A lone arginine stands out among the mostly uncharged residues of the site considered here, a patch of helices and loops on a DUF2799 domain-containing protein from Vibrionales. The binder is an antibody Fv. All structures and outcomes are model predictions, and experiments might disagree.

Target sequence: MRKTIVVGLLIGLAGCAASTQQLAEDGDWSEIGYRDGLRGQTQRSYSALNKFGQANQADYDQGYLKGVAEYCNPDHAYQIGLSGFNYEGVCEGTEEAQRFRMEWQRGWADSNN

Starting design: VH: EVQLQQSGAELVKPGASVKLSCTASGFTSTNSSIHWVKQRPEQGLEWIGRIYLRNGKTRYDPKFQGKATITADTSSNSAYLQVSSLTSEDTAVYYCARIYDQFLILKYWGQGTSVTVSS VL: DIQMTQTTSSLSASLGDRVTISCRASQDINRYLNWYQQKPDGTVKLLIYYASKLQSGVPSRFSGSGSGTDYSLTISNLEQEDVATYFCQQSYEYPLTFGGGTKLEIK

H: and L: mark the antibody's heavy and light chains, each numbered sequentially; unprefixed residues are the target's. Each step modifies the reference, the best design so far, and is compared with it.

## Step 1: Light-chain tyrosines

The changes are L:Tyr32Trp and L:Tyr92Gln. L:Tyr32 hydrogen-bonds to the Asp75 backbone and rests on Gln79, which also bonds to the backbone of L:Tyr92.

The variant scores far above the start and becomes the reference. L:Trp32 lies against His76 and Gln79, while L:Gln92 only grazes Tyr78 and Leu82. The broader ring may cover this helix better, though either change could be responsible.

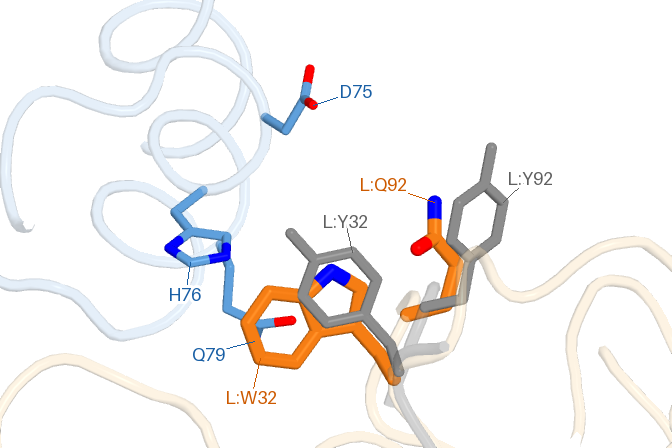
L:Tyr32Trp and L:Tyr92Gln near Asp75, His76 and Gln79, with old side chains gray, new ones orange and target residues blue. Dashes in these pictures mark polar contacts in a single prediction; the text counts only contacts that most of the models share.

## Step 2: CDR-H1, H3 and L1

H:Ile34Val, H:Gln102Pro and L:Trp32Phe come together. H:Ile34 has no steady contact, and L:Trp32 covers His76 and Gln79. H:Gln102 touches Ile80 and Phe85 and hydrogen-bonds to the Leu38 backbone and, through its own backbone, to Ser83.

This is predicted to destabilize the complex greatly, and the reference stands. No reliable pose emerges; the smaller ring at L:32 is one possible cause.

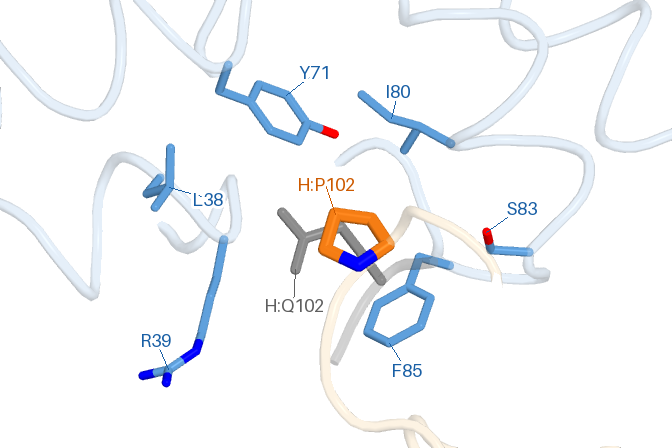
H:Gln102Pro beside Leu38, Ile80, Ser83 and Phe85.

## Step 3: CDR-H3 and L3

Next come H:Asp101Arg, H:Leu104Ile and L:Tyr94Ser. H:Asp101 forms a salt bridge with Arg39, H:Leu104 contacts Leu82 and Ser83, and L:Tyr94 contacts Leu82 and Ser111.

Predicted binding diminishes sharply, so all are dropped. The pose is uncertain, but arginine facing Arg39 would plausibly turn attraction into repulsion.

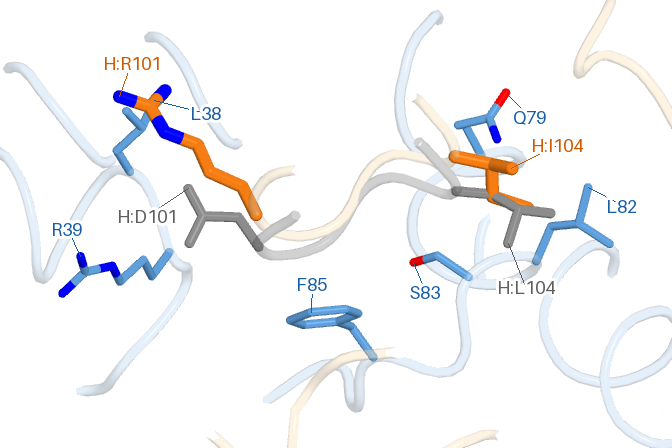
H:Leu104Ile and H:Asp101Arg near Arg39, Leu82 and Ser83.

## Step 4: CDR-H3, L2 and L3

The changes are H:Tyr100Glu, L:Tyr50Gln and L:Ser91Ile. H:Tyr100 lacks steady contact, L:Tyr50 brushes His76, and the L:Ser91 backbone bonds to Gln79.

This design scores above the reference and replaces it. The new residues touch only lightly: H:Glu100 at Arg39 and Phe85, L:Gln50 at His76, and L:Ile91 at Gln79 and Leu82. L:Tyr94 gains a hydrogen bond to the Leu82 backbone, which may help, as may extra negative charge near Arg39.

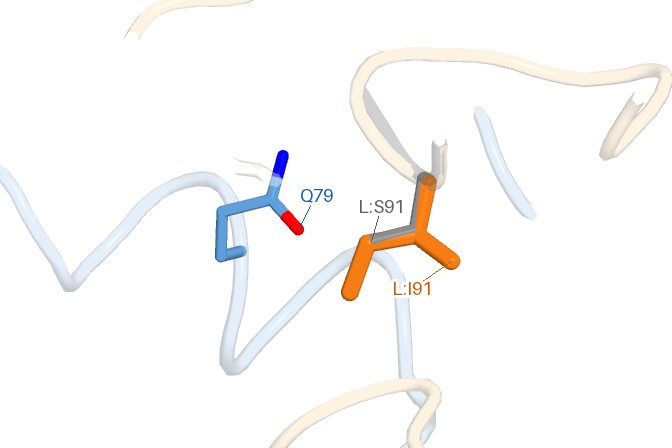
L:Ser91Ile beside Gln79.

## Step 5: CDR-H2 and L3

H:Arg59Ser accompanies L:Tyr94Asn. The arginine hydrogen-bonds to the Asp110 backbone; the tyrosine bonds to the Leu82 backbone and leans on Leu82 and Ser111.

The pair scores far below the reference and is discarded. H:Ser59 skims Ser111, Asn112 and Asn113, and L:Asn94 keeps only its packing on Leu82. Both seem too short for the old bonds. H:Arg50 and H:Tyr52 also lose hydrogen bonds, although H:Arg54 gains a salt bridge with Glu88.

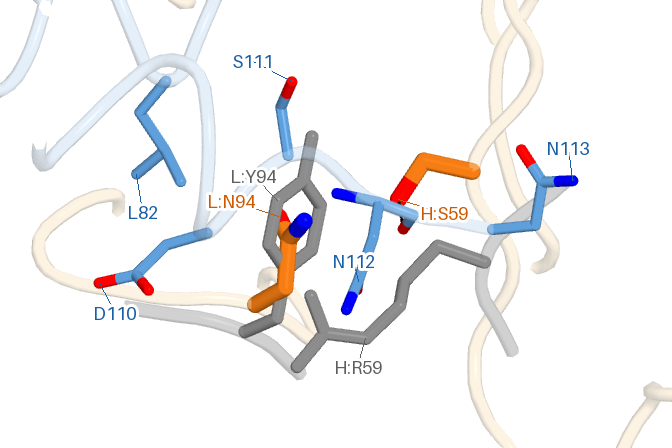
H:Arg59Ser and L:Tyr94Asn with Leu82, Asp110 and Ser111.

## Step 6: A stretch of CDR-L3

Here the changes are L:Ile91His, L:Gln92Tyr and L:Glu93Leu. L:Ile91 grazes Gln79 and Leu82, the L:Gln92 backbone now bonds to Gln79, and L:Glu93 grazes Leu82.

They are predicted to diminish binding and are not kept. L:His91 and the L:Tyr92 backbone bond to Gln79, and L:Leu93 meets Tyr78, but H:Tyr52 loses its bond to the Leu82 backbone. These contacts do not clearly explain the decline.

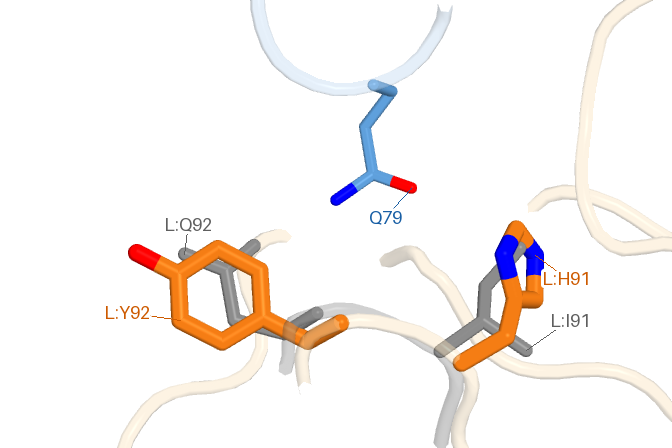
L:Gln92Tyr and L:Ile91His around Gln79.

## Step 7: CDR-H2, L2 and L3

This step combines H:Arg54Gln, H:Arg59Tyr, L:Ser56Ile and L:Ile91Arg. H:Arg54 has no steady partner, and H:Arg59 bonds to the Asp110 backbone. L:Ser56 brushes Gly15, and L:Ile91 brushes Gln79 and Leu82.

Strong destabilization of the complex is predicted, leaving the reference unchanged. Without a dependable pose, losing the H:Arg59 bond is only a suspect.

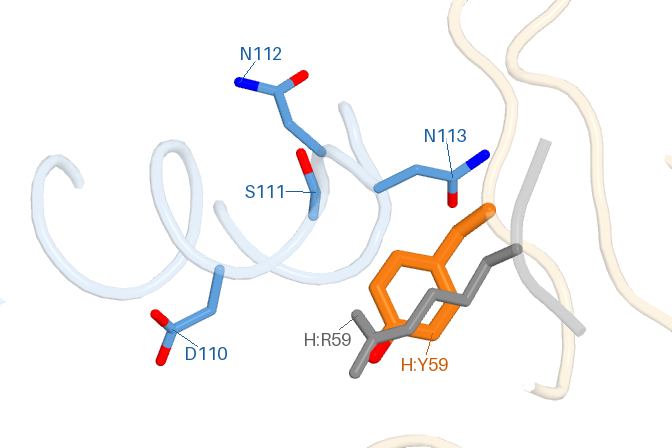
H:Arg59Tyr near Asp110, Ser111, Asn112 and Asn113.

## Step 8: Exchanging charges

H:Arg59Asp and H:Asp101Arg join L:Ile91Phe. H:Arg59 holds the Asp110 backbone, H:Asp101 now only grazes Arg39 and Phe85, and L:Ile91 lightly meets Gln79 and Leu82.

The variant scores far below the reference and is set aside, with no trustworthy pose. Aspartate cannot donate arginine's hydrogen bond, and both reversals could bring like charges together, near Asp110 and Arg39.

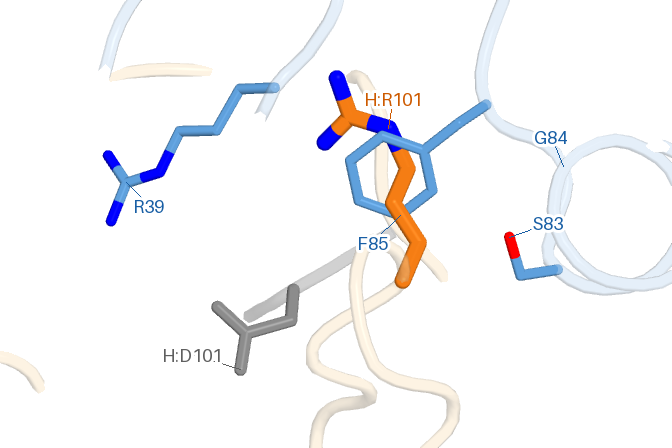
H:Asp101Arg laid onto the reference pose, near Arg39 and Phe85.

## Step 9: CDR-H2 and H3

The changes are H:Tyr52His, H:Lys57Asn, H:Gln102Pro and H:Tyr108Arg. H:Tyr52 packs along Ser83, Gly84 and Ser111, bonding to Ser111 and the Leu82 and Gly84 backbones. H:Lys57 skims Asn112, H:Gln102 contacts Leu38, Ile80, Ser83 and Phe85, and H:Tyr108 has no steady contact.

The set is predicted to boost binding and becomes the reference. H:Pro102 nestles among Arg39, Tyr71, Ile80 and Phe85, keeping the backbone bond to Ser83. H:His52 retains Gly84 and Ser111, H:Asn57 settles against Asn112, H:Arg108 stays uninvolved, and H:Asn31 gains a bond to the Asn86 backbone. Proline's rigid ring may suit this largely hydrophobic pocket, suggesting that its companions caused the loss in step 2.

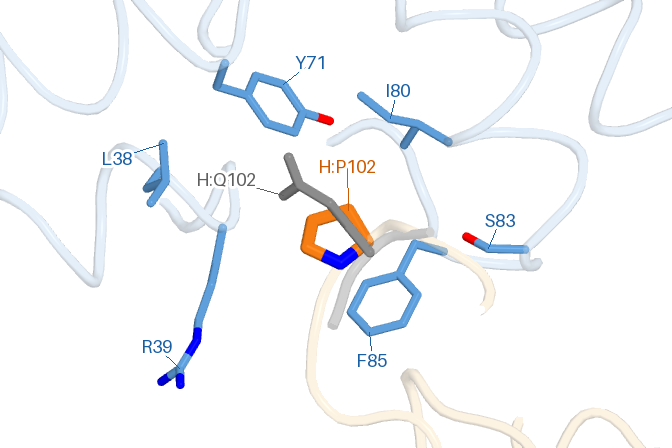
H:Gln102Pro among Arg39, Tyr71, Ile80 and Phe85.

## Step 10: CDR-H1 and the light loops

H:Asn31Ile comes with L:Trp32Ser, L:Ser56Trp and L:Ile91Leu. H:Asn31 touches Phe85 and bonds to the Asn86 backbone, while L:Trp32 covers His76 and Gln79. L:Ser56 now bonds to the Gly15 backbone, and the L:Ile91 backbone to Gln79.

Predicted binding diminishes steeply, and nothing carries forward. The pose is unresolved, but losing both tryptophan's broad face at L:32 and side-chain hydrogen bonds could be costly.

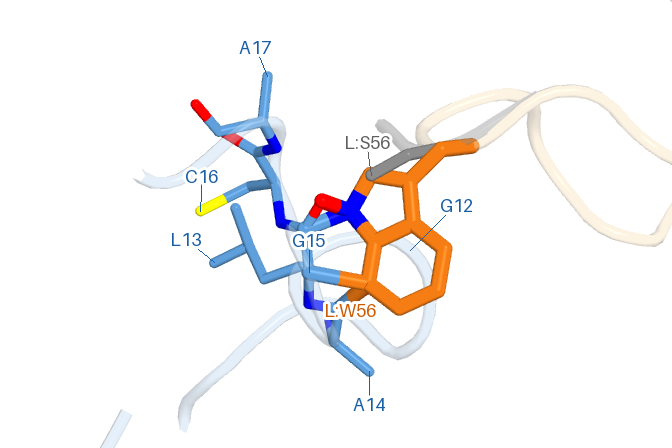
L:Ser56Trp beside the stretch from Gly12 to Ala17.

## Step 11: Smaller heavy-chain residues

The changes are H:Ser33Ala, H:Arg59Gln and H:Pro102Gly. H:Ser33 grazes Ser83, H:Arg59 engages Asp110 and Asn113, and H:Pro102 fills its pocket.

Scoring far below the reference, the design is abandoned. H:Ala33 still grazes Ser83, and H:Gln59 bonds to the Asp110 and Ser111 backbones. H:Gly102 keeps the Ser83 bond but none of the packing, so an emptied pocket and looser loop are likely contributors.

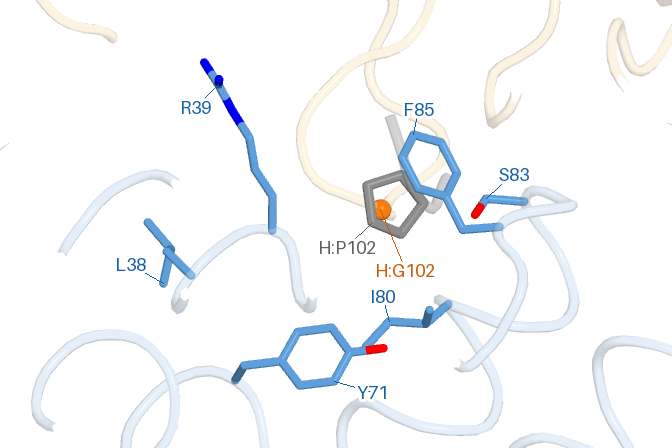
H:Pro102Gly with Arg39, Tyr71, Ile80, Ser83 and Phe85.

## Step 12: The tip of CDR-H3

H:Pro102Ser is paired with H:Phe103Arg. The proline sits against Arg39, Tyr71, Ile80 and Phe85, the phenylalanine against His76, Gln79 and Ile80.

The pair is predicted to destabilize the complex severely, so the reference holds. H:Ser102 loses Arg39 and Tyr71, and H:Arg103 merely brushes Leu38, Glu70, His76 and Ser83. Polar side chains apparently replace this nonpolar packing poorly.

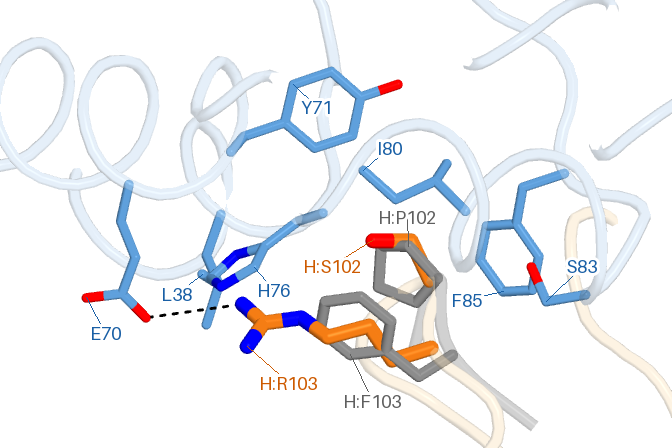
H:Pro102Ser and H:Phe103Arg near Tyr71, His76, Ile80 and Phe85.

## Step 13: Shifting polarity

Now come H:Arg59Leu, H:Phe103Tyr and H:Leu104Asp. H:Arg59 meets Asp110 and Asn113, H:Phe103 meets His76, Gln79 and Ile80, and H:Leu104 meets Leu82 and Ser83.

This variant scores far below the reference and goes no further. No pose is convincing, but leucine's side chain cannot hydrogen-bond, and burying aspartate against Leu82 would probably be unfavorable.

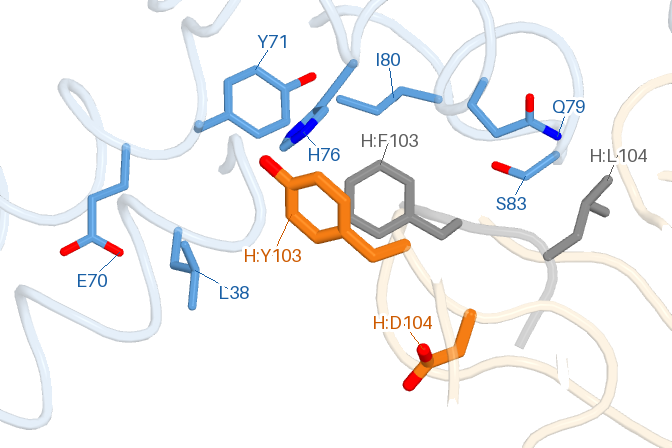
H:Phe103Tyr and H:Leu104Asp near His76, Gln79, Ile80 and Ser83.

## Step 14: Revisiting CDR-H3, L2 and L3

The changes are H:Ile99Thr, L:Gln50Tyr and L:Glu93Gly. H:Ile99 rests on Ser83 and Phe85, while L:Gln50 grazes His76 and L:Glu93 grazes Leu82.

Together they are predicted to stabilize the complex, giving a new reference. H:Thr99 only skims Phe85, L:Gly93 skims Leu82, and L:Tyr50 has no steady contact. The pose shifts: H:Ser33 and H:His52 close on Phe85 and H:Glu1 reaches Ala17, while H:Asn31 and H:Arg50 lose hydrogen bonds. The benefit may lie in this reseating.

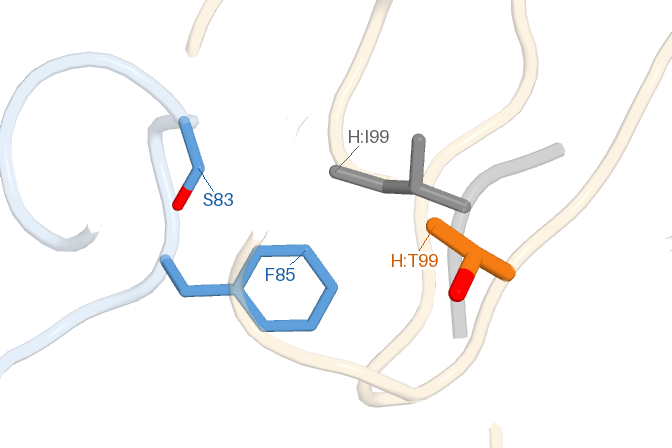
H:Ile99Thr beside Ser83 and Phe85.

## Step 15: Resizing hydrophobic residues

H:Phe103Trp joins L:Trp32Val and L:Ile91Met. H:Phe103 contacts His76 and Ile80, L:Trp32 lies on Gln79, and the L:Ile91 backbone bonds to Gln79.

Binding is predicted to diminish greatly, so the reference stays. H:Trp103 trades His76 for Leu38, L:Val32 still touches Gln79, and L:Met91 loses the backbone bond. The pose moves again, pulling H:Ser33 and H:His52 off Phe85, perhaps because the resized side chains fit the helix differently.

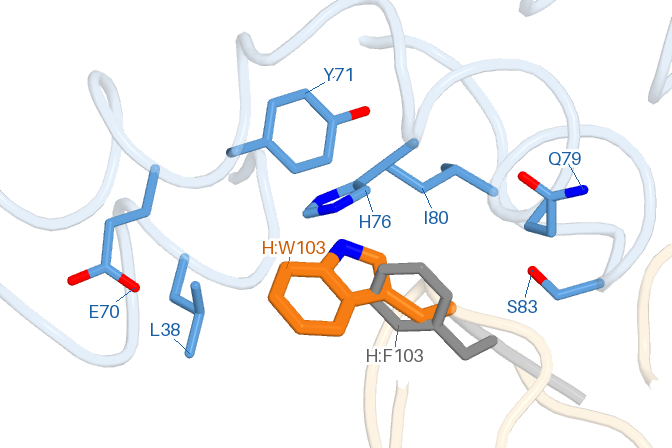
H:Phe103Trp near Leu38, His76 and Ile80.

## What the target asks of a binder

The best design comes from step 14, carries changes from steps 1, 4, 9 and 14, and scores far above the start.

Final design: VH: EVQLQQSGAELVKPGASVKLSCTASGFTSTNSSIHWVKQRPEQGLEWIGRIHLRNGNTRYDPKFQGKATITADTSSNSAYLQVSSLTSEDTAVYYCARTEDPFLILKRWGQGTSVTVSS VL: DIQMTQTTSSLSASLGDRVTISCRASQDINRWLNWYQQKPDGTVKLLIYYASKLQSGVPSRFSGSGSGTDYSLTISNLEQEDVATYFCQQIQGYPLTFGGGTKLEIK

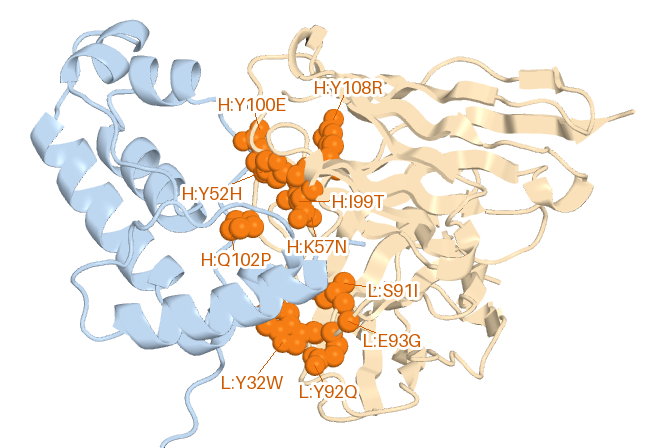
The final complex, with the target pale blue, the binder pale orange and side chains that differ from the start as orange spheres.

No change is tested alone, so individual preferences remain inferences. The predictions favor a nonpolar CDR-H3 tip: proline at H:102 against Tyr71, Ile80 and Phe85, phenylalanine at H:103 against His76 and Ile80, and leucine at H:104 against Leu82. Beside it, acidic H:Glu100 and H:Asp101 form salt bridges with Arg39, and H:Asn31, H:Ser33 and H:His52 surround Phe85.

They also favor long or broad side chains on the flanks: H:Arg59 reaching the Asp110 backbone, L:Trp32 over Gln79, and L:Tyr94 packing and bonding at Leu82. Isoleucine at L:91 and glutamine at L:92 hold Gln79 through their backbones.

The predictions argue against positive charge at H:101, glycine or serine at H:102, charged residues at H:103 or H:104, replacing H:Arg59, and shrinking L:Trp32 or L:Tyr94.